The target was Spore-associated protein A from Nocardia.

Target sequence: MRTALLAAAAVATALTATATAPAADAAPVHQDGVVCFVHAIEPYKATAASIGAISFGFTIHCTGRPSWRTVTTKLWRFDLHDGRYYVHSERDDTSTEPDLETLYSASCTDAGILYQFHTEVVVNGFHGNWDHHSDNSDVVPLLC

Starting binder sequence: MSRRKESEEAFRELARILRDPSRPLERAEIEAIIRRIVRHSPQREIALEAFDIFWAHLQRERQ

The two are predicted to dock like this:
């Protein structure tokens, strides 16, 4: 499946860790804290058409359920004309599910402009300890 | 060098070429850079189709 495969492939291989979530902690199990691993899903479209929406998002695996967690996911758009980055879409998620995959959809227009997109994900969470992680996907040129 | 780092370097090269007013735009050169950027991307075919559409549009705007 493209979405599951992209999560696994995007986690993949660099991060096949998500497809192979840590088999076990090496240390004794304690209630000291939760550790989360996050992967930014490379942006993708179902077709090349400019107006087609861009899918982006994240996968996350935590060693337990955090007391709270905020995942901020940004779809970055690099404009080749002016050489600047813009936030094309920004989404927040506050689920505490230890294993989660979330996909968002960002709109495009029929402008037909070739941009470079990538996904940035930042996780902040707490369960006995402060936990902060981030990831950036590979870049991909897409019309929008 | 990581795969993301390689793609970012190719992307910056493309940006330099497109922003240099003294440099004529050559389809084959730009396409080669796009192919490097998307070499390992699951979106490779979509991105190459996007480039084809973009290039056709760019040519029409130049008259």
């Amino acid at each position: 499946m493209r979405t599951a495969l992209l999560a696994a492939a995007a986690v993949a291989t660099a991060l096949t860790a998500t497809a192979t979530a840590p088999a076990a902690d090496a240390a004794p199990v304690h209630q000291d804290g939760v550790v989360c691993f996050v992967h930014a899903i490379e942006p993708y479209k179902a077709t090349a058409a400019s107006i087609g929406a861009i899918s982006f998002g994240f996968t996350i695996h935590c060693t337990g359920r955090p007391s709270w967690r905020t995942v901020t996911t940004k779809l970055w758009r690099f404009d080749l004309h002016d050489g600047r980055y813009y936030v094309h879409s920004e989404r927040d998620d506050t689920s505490t599910e230890p294993d989660l995959e979330t996909l968002y959809s960002a709109s495009c227009t029929d402008a037909g402009i070739l941009y470079q997109f990538h996904t940035e994900v930042v996780v902040n969470g707490f369960h006995g300890n402060w936990d902060h992680h981030s990831d950036n996907s590979d870049v991909v040129p897409l019309l929008c | 060098m990581s795969r993301r780092k390689e793609s970012e370097e190719a992307f910056r090269e493309l940006a330099r070429i497109l922003r240099d007013p003294s440099r004529p735009l050559e389809r084959a050169e730009i396409e080669a850079i796009i192919r490097r950027i998307v070499r390992h991307s699951p979106q490779r075919e979509i991105a190459l189709e996007a480039f084809d559409i973009f290039w056709a549009h760019l040519q029409r705007e130049r008259q």

All structures here were predicted, and every effect on binding is a computational judgement of the modelled interface rather than a measurement.

## Mutant 1: F11L/Q43I

F11L/Q43I sharply decreased predicted affinity. In the starting binder, F11 on helix 1 lay against target F78, L80 and Q116, while the loop residue Q43 rested on target Y44 and hydrogen-bonded to the K45 backbone. The mutant could not be placed reliably on the target. An isoleucine side chain cannot hydrogen-bond, but this pair alone did not show which substitution was responsible. The starting design remained the template.

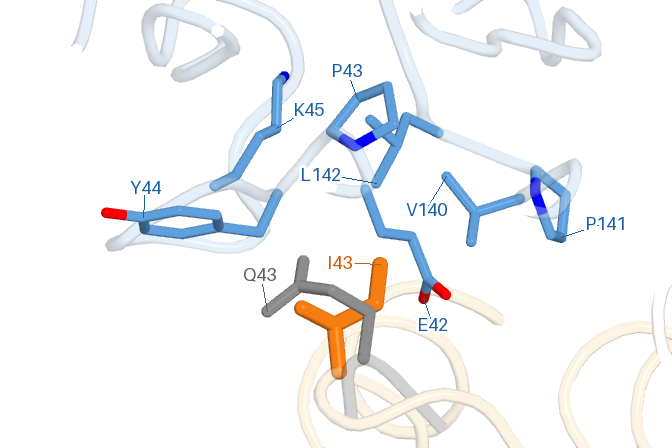
Q43I near target Y44, K45 and V140, with the old side chain in gray, the new one in orange and target residues in blue. The close-ups each come from a single predicted structure, whose polar contacts are dashed; the discussion ignores those that don't recur across predictions.

## Mutant 2: F11L

F11L alone increased predicted affinity. The leucine kept target F78 and Q116 and traded L80 for V139. Elsewhere on helix 1, A15 reached target L80, R19 met H81, and E8 hydrogen-bonded to Y85. The smaller side chain may have let the helix settle more closely. F11L entered the template, and the result pointed to Q43I as the likely liability in mutant 1.

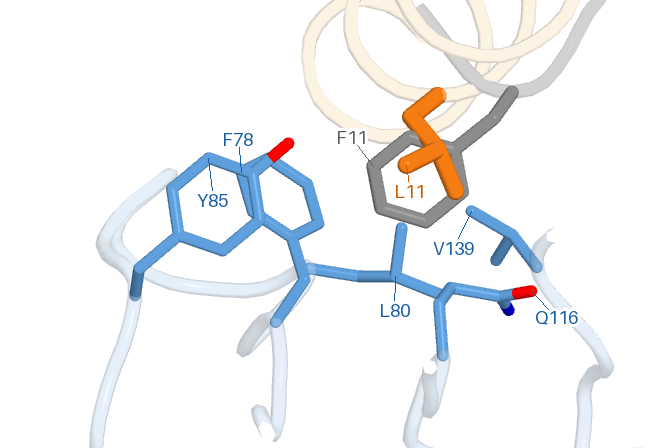
F11L with target F78, L80, Q116 and V139.

## Mutant 3: F54Y

Predicted affinity increased with F54Y, on helix 3. The phenylalanine had contacted target L114. Tyrosine kept that contact, added L143 and hydrogen-bonded to target H81, while binder F51 also came against L114. The position seemed to suit a ring that covered the leucines and offered a hydroxyl to a polar neighbour. F54Y was carried forward.

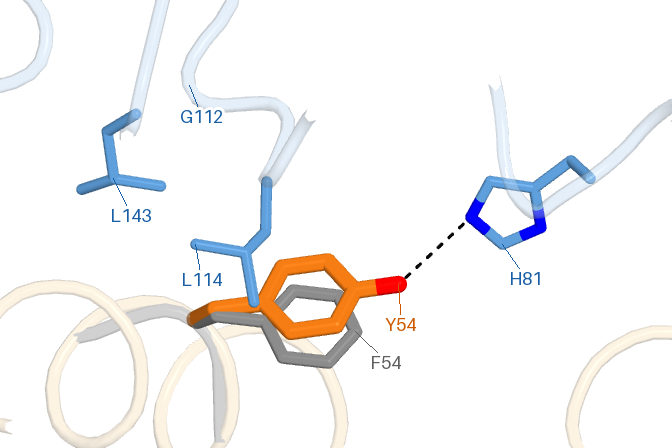
F54Y with target H81, L114 and L143.

## Mutant 4: I34Y/I53Q

The I34Y/I53Q pair increased predicted affinity, and the binder shifted on the target. On helix 2, I34 had touched target P141, whereas Y34 lay against L114. On helix 3, I53 had contacted target A48 and L143, whereas Q53 rested on A49 and hydrogen-bonded to the backbone of A48 and S50. An amide is a natural partner for exposed loop backbone.

In the new pose, binder L11 exchanged target F78 for L80, and binder I37 and S41 met P141. The salt bridge from binder R3 to target D138 was lost, as was the bond from binder E8 to Y85. Neither substitution could be credited separately, and both joined the template.

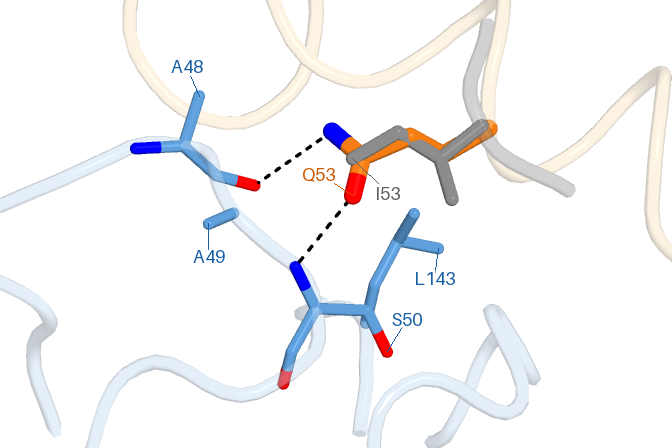
I53Q with target A48, A49, S50 and L143, the old binder superimposed on the new pose.

## Mutant 5: I37K

I37K caused a large decrease in predicted affinity. I37, on helix 2, had sat against target P141, and with lysine there no dependable binding mode emerged. A proline ring offers a nonpolar surface and nothing to offset a charge, which probably made lysine a poor substitute. The template was unchanged.

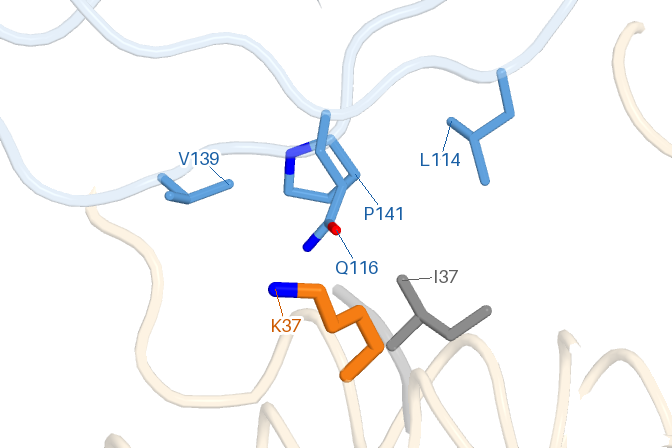
I37K with target L114, Q116, V139 and P141.

## Mutant 6: E49R

With E49R, predicted affinity decreased steeply. E49, on helix 3, had leaned on target A48, but the arginine found no lasting partner. Binder L11, L14 and A15 also lost target L80, so the disturbance reached helix 1. The reversed charge or longer side chain may have altered how the binder sat, although the small original contact did not explain so large an effect. E49 was retained.

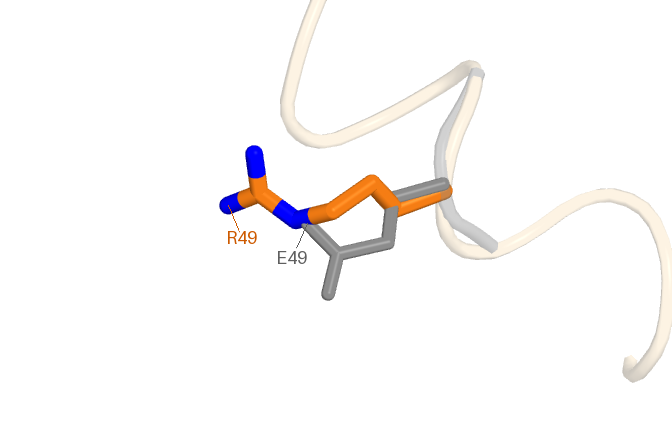
E49R, with the old binder superimposed on the new pose and no target residue near enough to be drawn.

## Mutant 7: I46V

I46V left predicted affinity essentially unchanged. I46, on helix 3, had touched target T47 and A48, and the shorter valine kept only A48. A branched nonpolar side chain against A48 appeared sufficient, with the reach to T47 adding little. The template kept isoleucine.

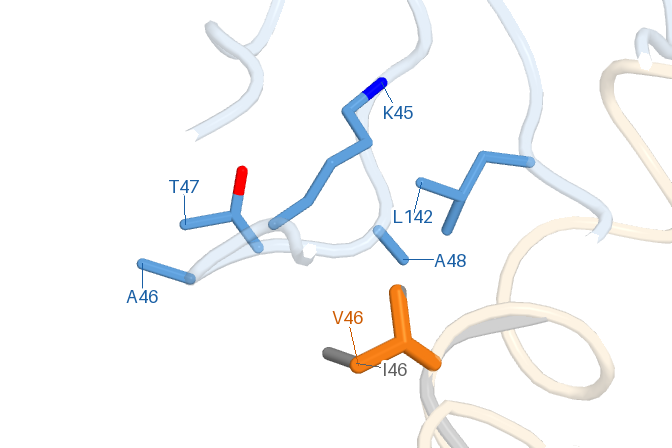
I46V beside the target loop from K45 to A48, and L142.

## Mutant 8: R4E

Predicted affinity decreased greatly with R4E. In the template, R4 on helix 1 only grazed target V139, yet the mutant had no well-defined position on the target. So faint a contact could not account for this. One possibility was repulsion between the new glutamate and nearby target D138. The substitution was dropped.

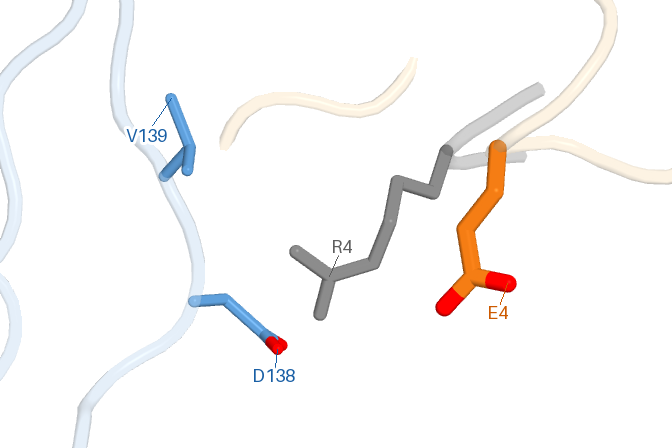
R4E with target D138 and V139, the mutant superimposed on the template's pose.

## Mutant 9: V38L/R60E

V38L/R60E produced a large decrease in predicted affinity. V38 on helix 2 had contacted target P141, and R60 on helix 3 had hydrogen-bonded to the backbone of target A111. No trustworthy complex was obtained for the mutant. Leucine might have crowded the proline, and glutamate cannot donate a hydrogen bond as arginine does, but the two effects could not be separated. Neither substitution was kept.

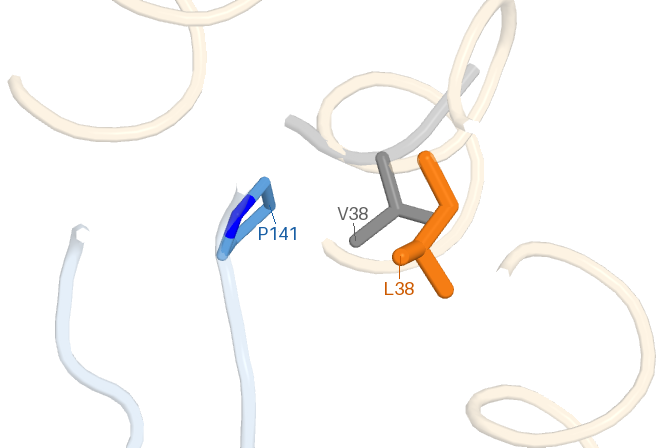
V38L with target P141.

## Mutant 10: L14M

L14M made no appreciable difference to predicted affinity. L14, on helix 1, had rested against target L80, while the methionine made no persistent contact with the target. Binder A15 lost L80 too, and binder I37 gained target L114. Either that gain compensated, or these contacts with L80 contributed little. The template stayed as it was.

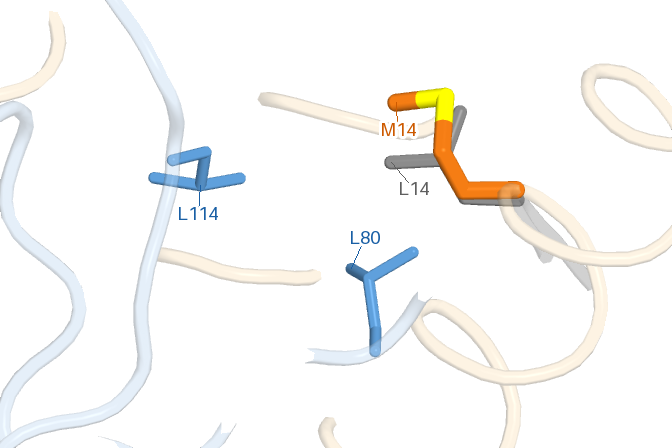
L14M with target L80 and L114.

## Mutant 11: A50I

A50I decreased predicted affinity by a wide margin. A50, on helix 3, had fitted against target A48 and L143, and the isoleucine mutant could not be docked with any certainty. The alanine methyl probably filled the available space, leaving no room for a bulky, branched side chain. Alanine was retained.

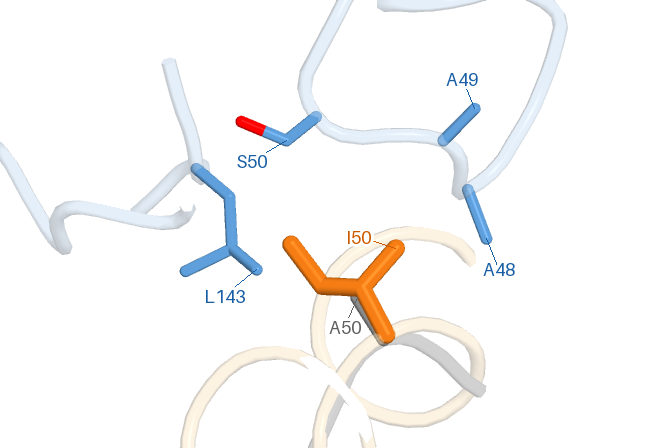
A50I with target A48, A49, S50 and L143, the mutant superimposed on the template's pose.

## Mutant 12: L11Q/Q53D

Predicted affinity decreased with L11Q/Q53D. On helix 1, Q11 kept the leucine's contacts with target L80 and Q116, although binder A15 lost L80. On helix 3, D53 gave up the glutamine's hydrogen bonds to the backbone of target A48 and S50, and only brushed A49, S50, G112 and L143. Aspartate is shorter and has no side-chain donor, making it a plausible cause, but a cost from the more polar Q11 could not be excluded. Both were discarded.

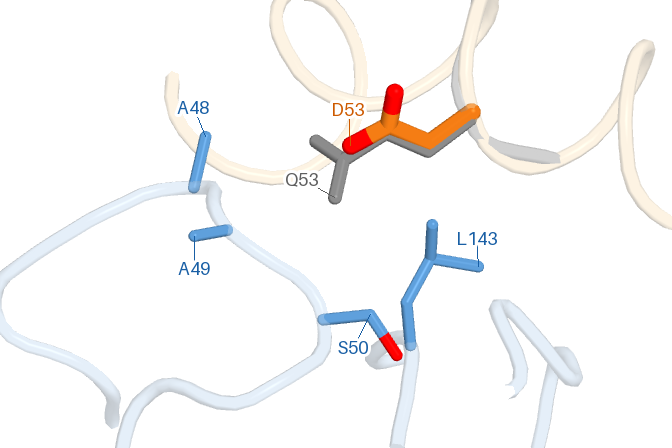
Q53D with target A48, A49, S50 and L143.

## Mutant 13: Q43K

Q43K brought a severe decrease in predicted affinity. In the template, the binder's loop residue Q43 nestled against target Y44, V140 and L142 and hydrogen-bonded to the K45 backbone. The lysine mutant gave no credible placement. Together with mutant 1, this suggested a site needing a polar but neutral group: isoleucine lacked the hydrogen bond, and lysine would bring a charge among largely nonpolar neighbours. Q43 stayed.

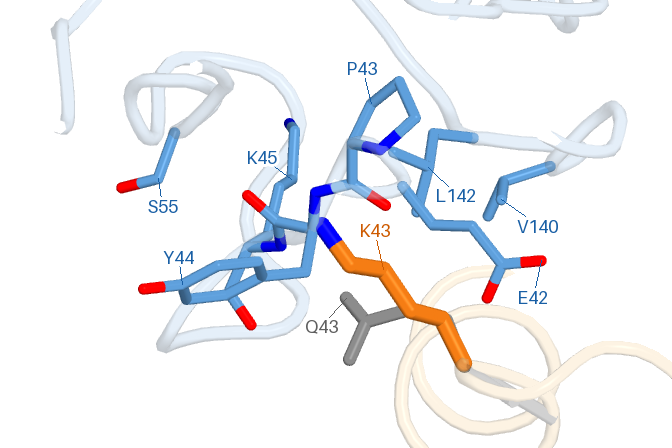
Q43K with target Y44, K45, V140 and L142, the mutant superimposed on the template's pose.

## Mutant 14: I46N

I46N decreased predicted affinity. Compared with isoleucine, the asparagine kept target A48, lost T47 and added a hydrogen bond to the K45 backbone. Meanwhile binder Q53 lost its bond to the A48 backbone, and binder L14 and A15 left target L80. Valine had also lost T47 without penalty, so the cost more likely came from placing a polar group at a nonpolar contact. The template was unchanged.

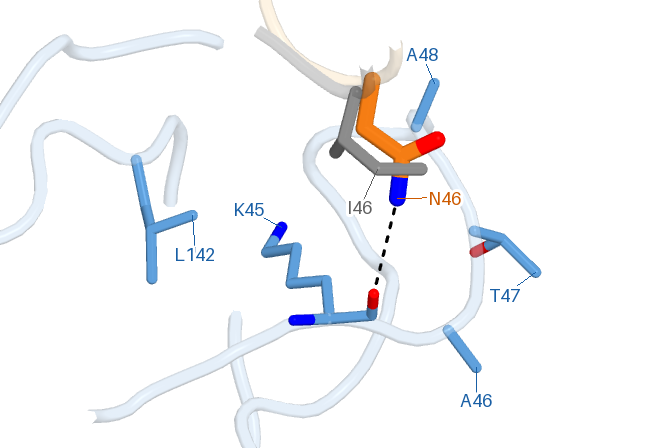
I46N with target K45, T47, A48 and L142.

## Mutant 15: Y54M

A decrease in predicted affinity followed Y54M. Methionine touched target L114 and L143, just as tyrosine did in the template, where the earlier hydrogen bond to H81 was no longer seen. Binder L14 and A15 lost target L80, but a similar loss had been harmless in mutant 10, so the contacts did not fully explain the result. A rigid ring may have fitted the leucines better than a flexible chain. Y54 was kept.

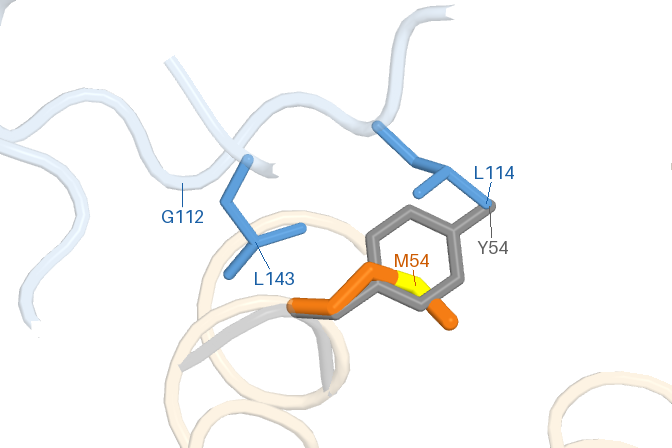
Y54M with target G112, L114 and L143.

## Mutant 16: A50M

With A50M, predicted affinity decreased sharply. Methionine kept the alanine's contacts with target A48 and L143 and added A49, while binder Q53 lost its contact with A49. The longer side chain may have intruded on the space Q53 used. As with isoleucine, extra bulk seemed to be the problem, even though it was nonpolar. The substitution was not adopted.

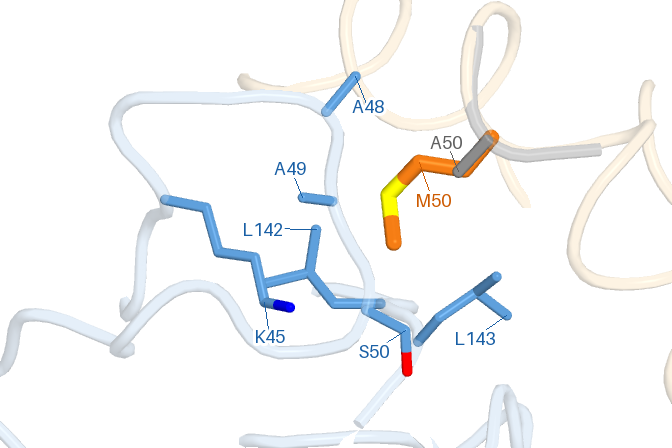
A50M with target A48, A49, S50 and L143.

## The final design

The best design was mutant 4, carrying F11L/I34Y/I53Q/F54Y. Its predicted affinity was far higher than that of the starting binder, and its interface was modelled with confidence.

Final binder sequence: MSRRKESEEALRELARILRDPSRPLERAEIEAIYRRIVRHSPQREIALEAFDQYWAHLQRERQ

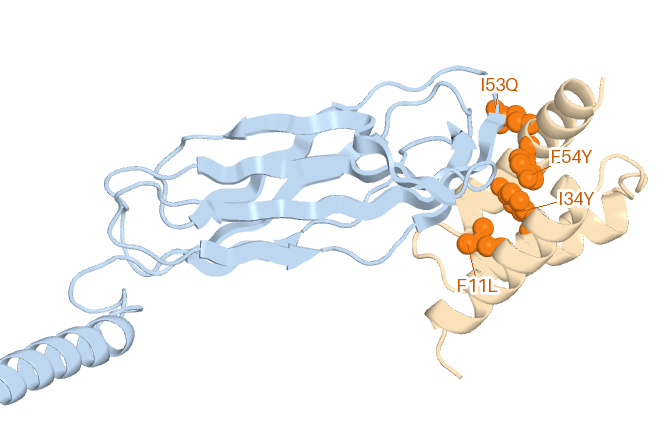
The final complex, with the target in pale blue, the binder in pale orange and the side chains that differ from the start as orange spheres.

## What the target wants from a binder

The predictions favored nonpolar cover over the target's strand residues L114, P141 and L143. Binder I37, V38 and S41 gathered around P141, Y34 and Y54 lay on L114, and A50 and Y54 met L143. Tyrosine outperformed both phenylalanine and methionine at binder position 54. On helix 1, leucine was preferred to phenylalanine at position 11, facing target L80 and Q116, while position 14 tolerated methionine.

Along the target loop from Y44 to S50, the predictions favored neutral amides bonding to the backbone, with compact nonpolar side chains between them. That meant glutamine at binder position 43, isoleucine or valine at 46, and alanine at 50. Glutamine at 53 fitted the same pattern, although it, like Y34, was only assessed in combination. Binder H57 and R60 completed the interface with hydrogen bonds to the backbone of target A111, but neither was tested alone.

The changes to avoid, by these predictions, were bulk at binder position 50, a polar side chain at 46, lysine at 37 or 43, probably isoleucine at 43, and charge reversal at R4 or E49. An added contact or hydrogen bond was not enough to raise predicted affinity when the side chain's size or polarity seemed ill suited to the site.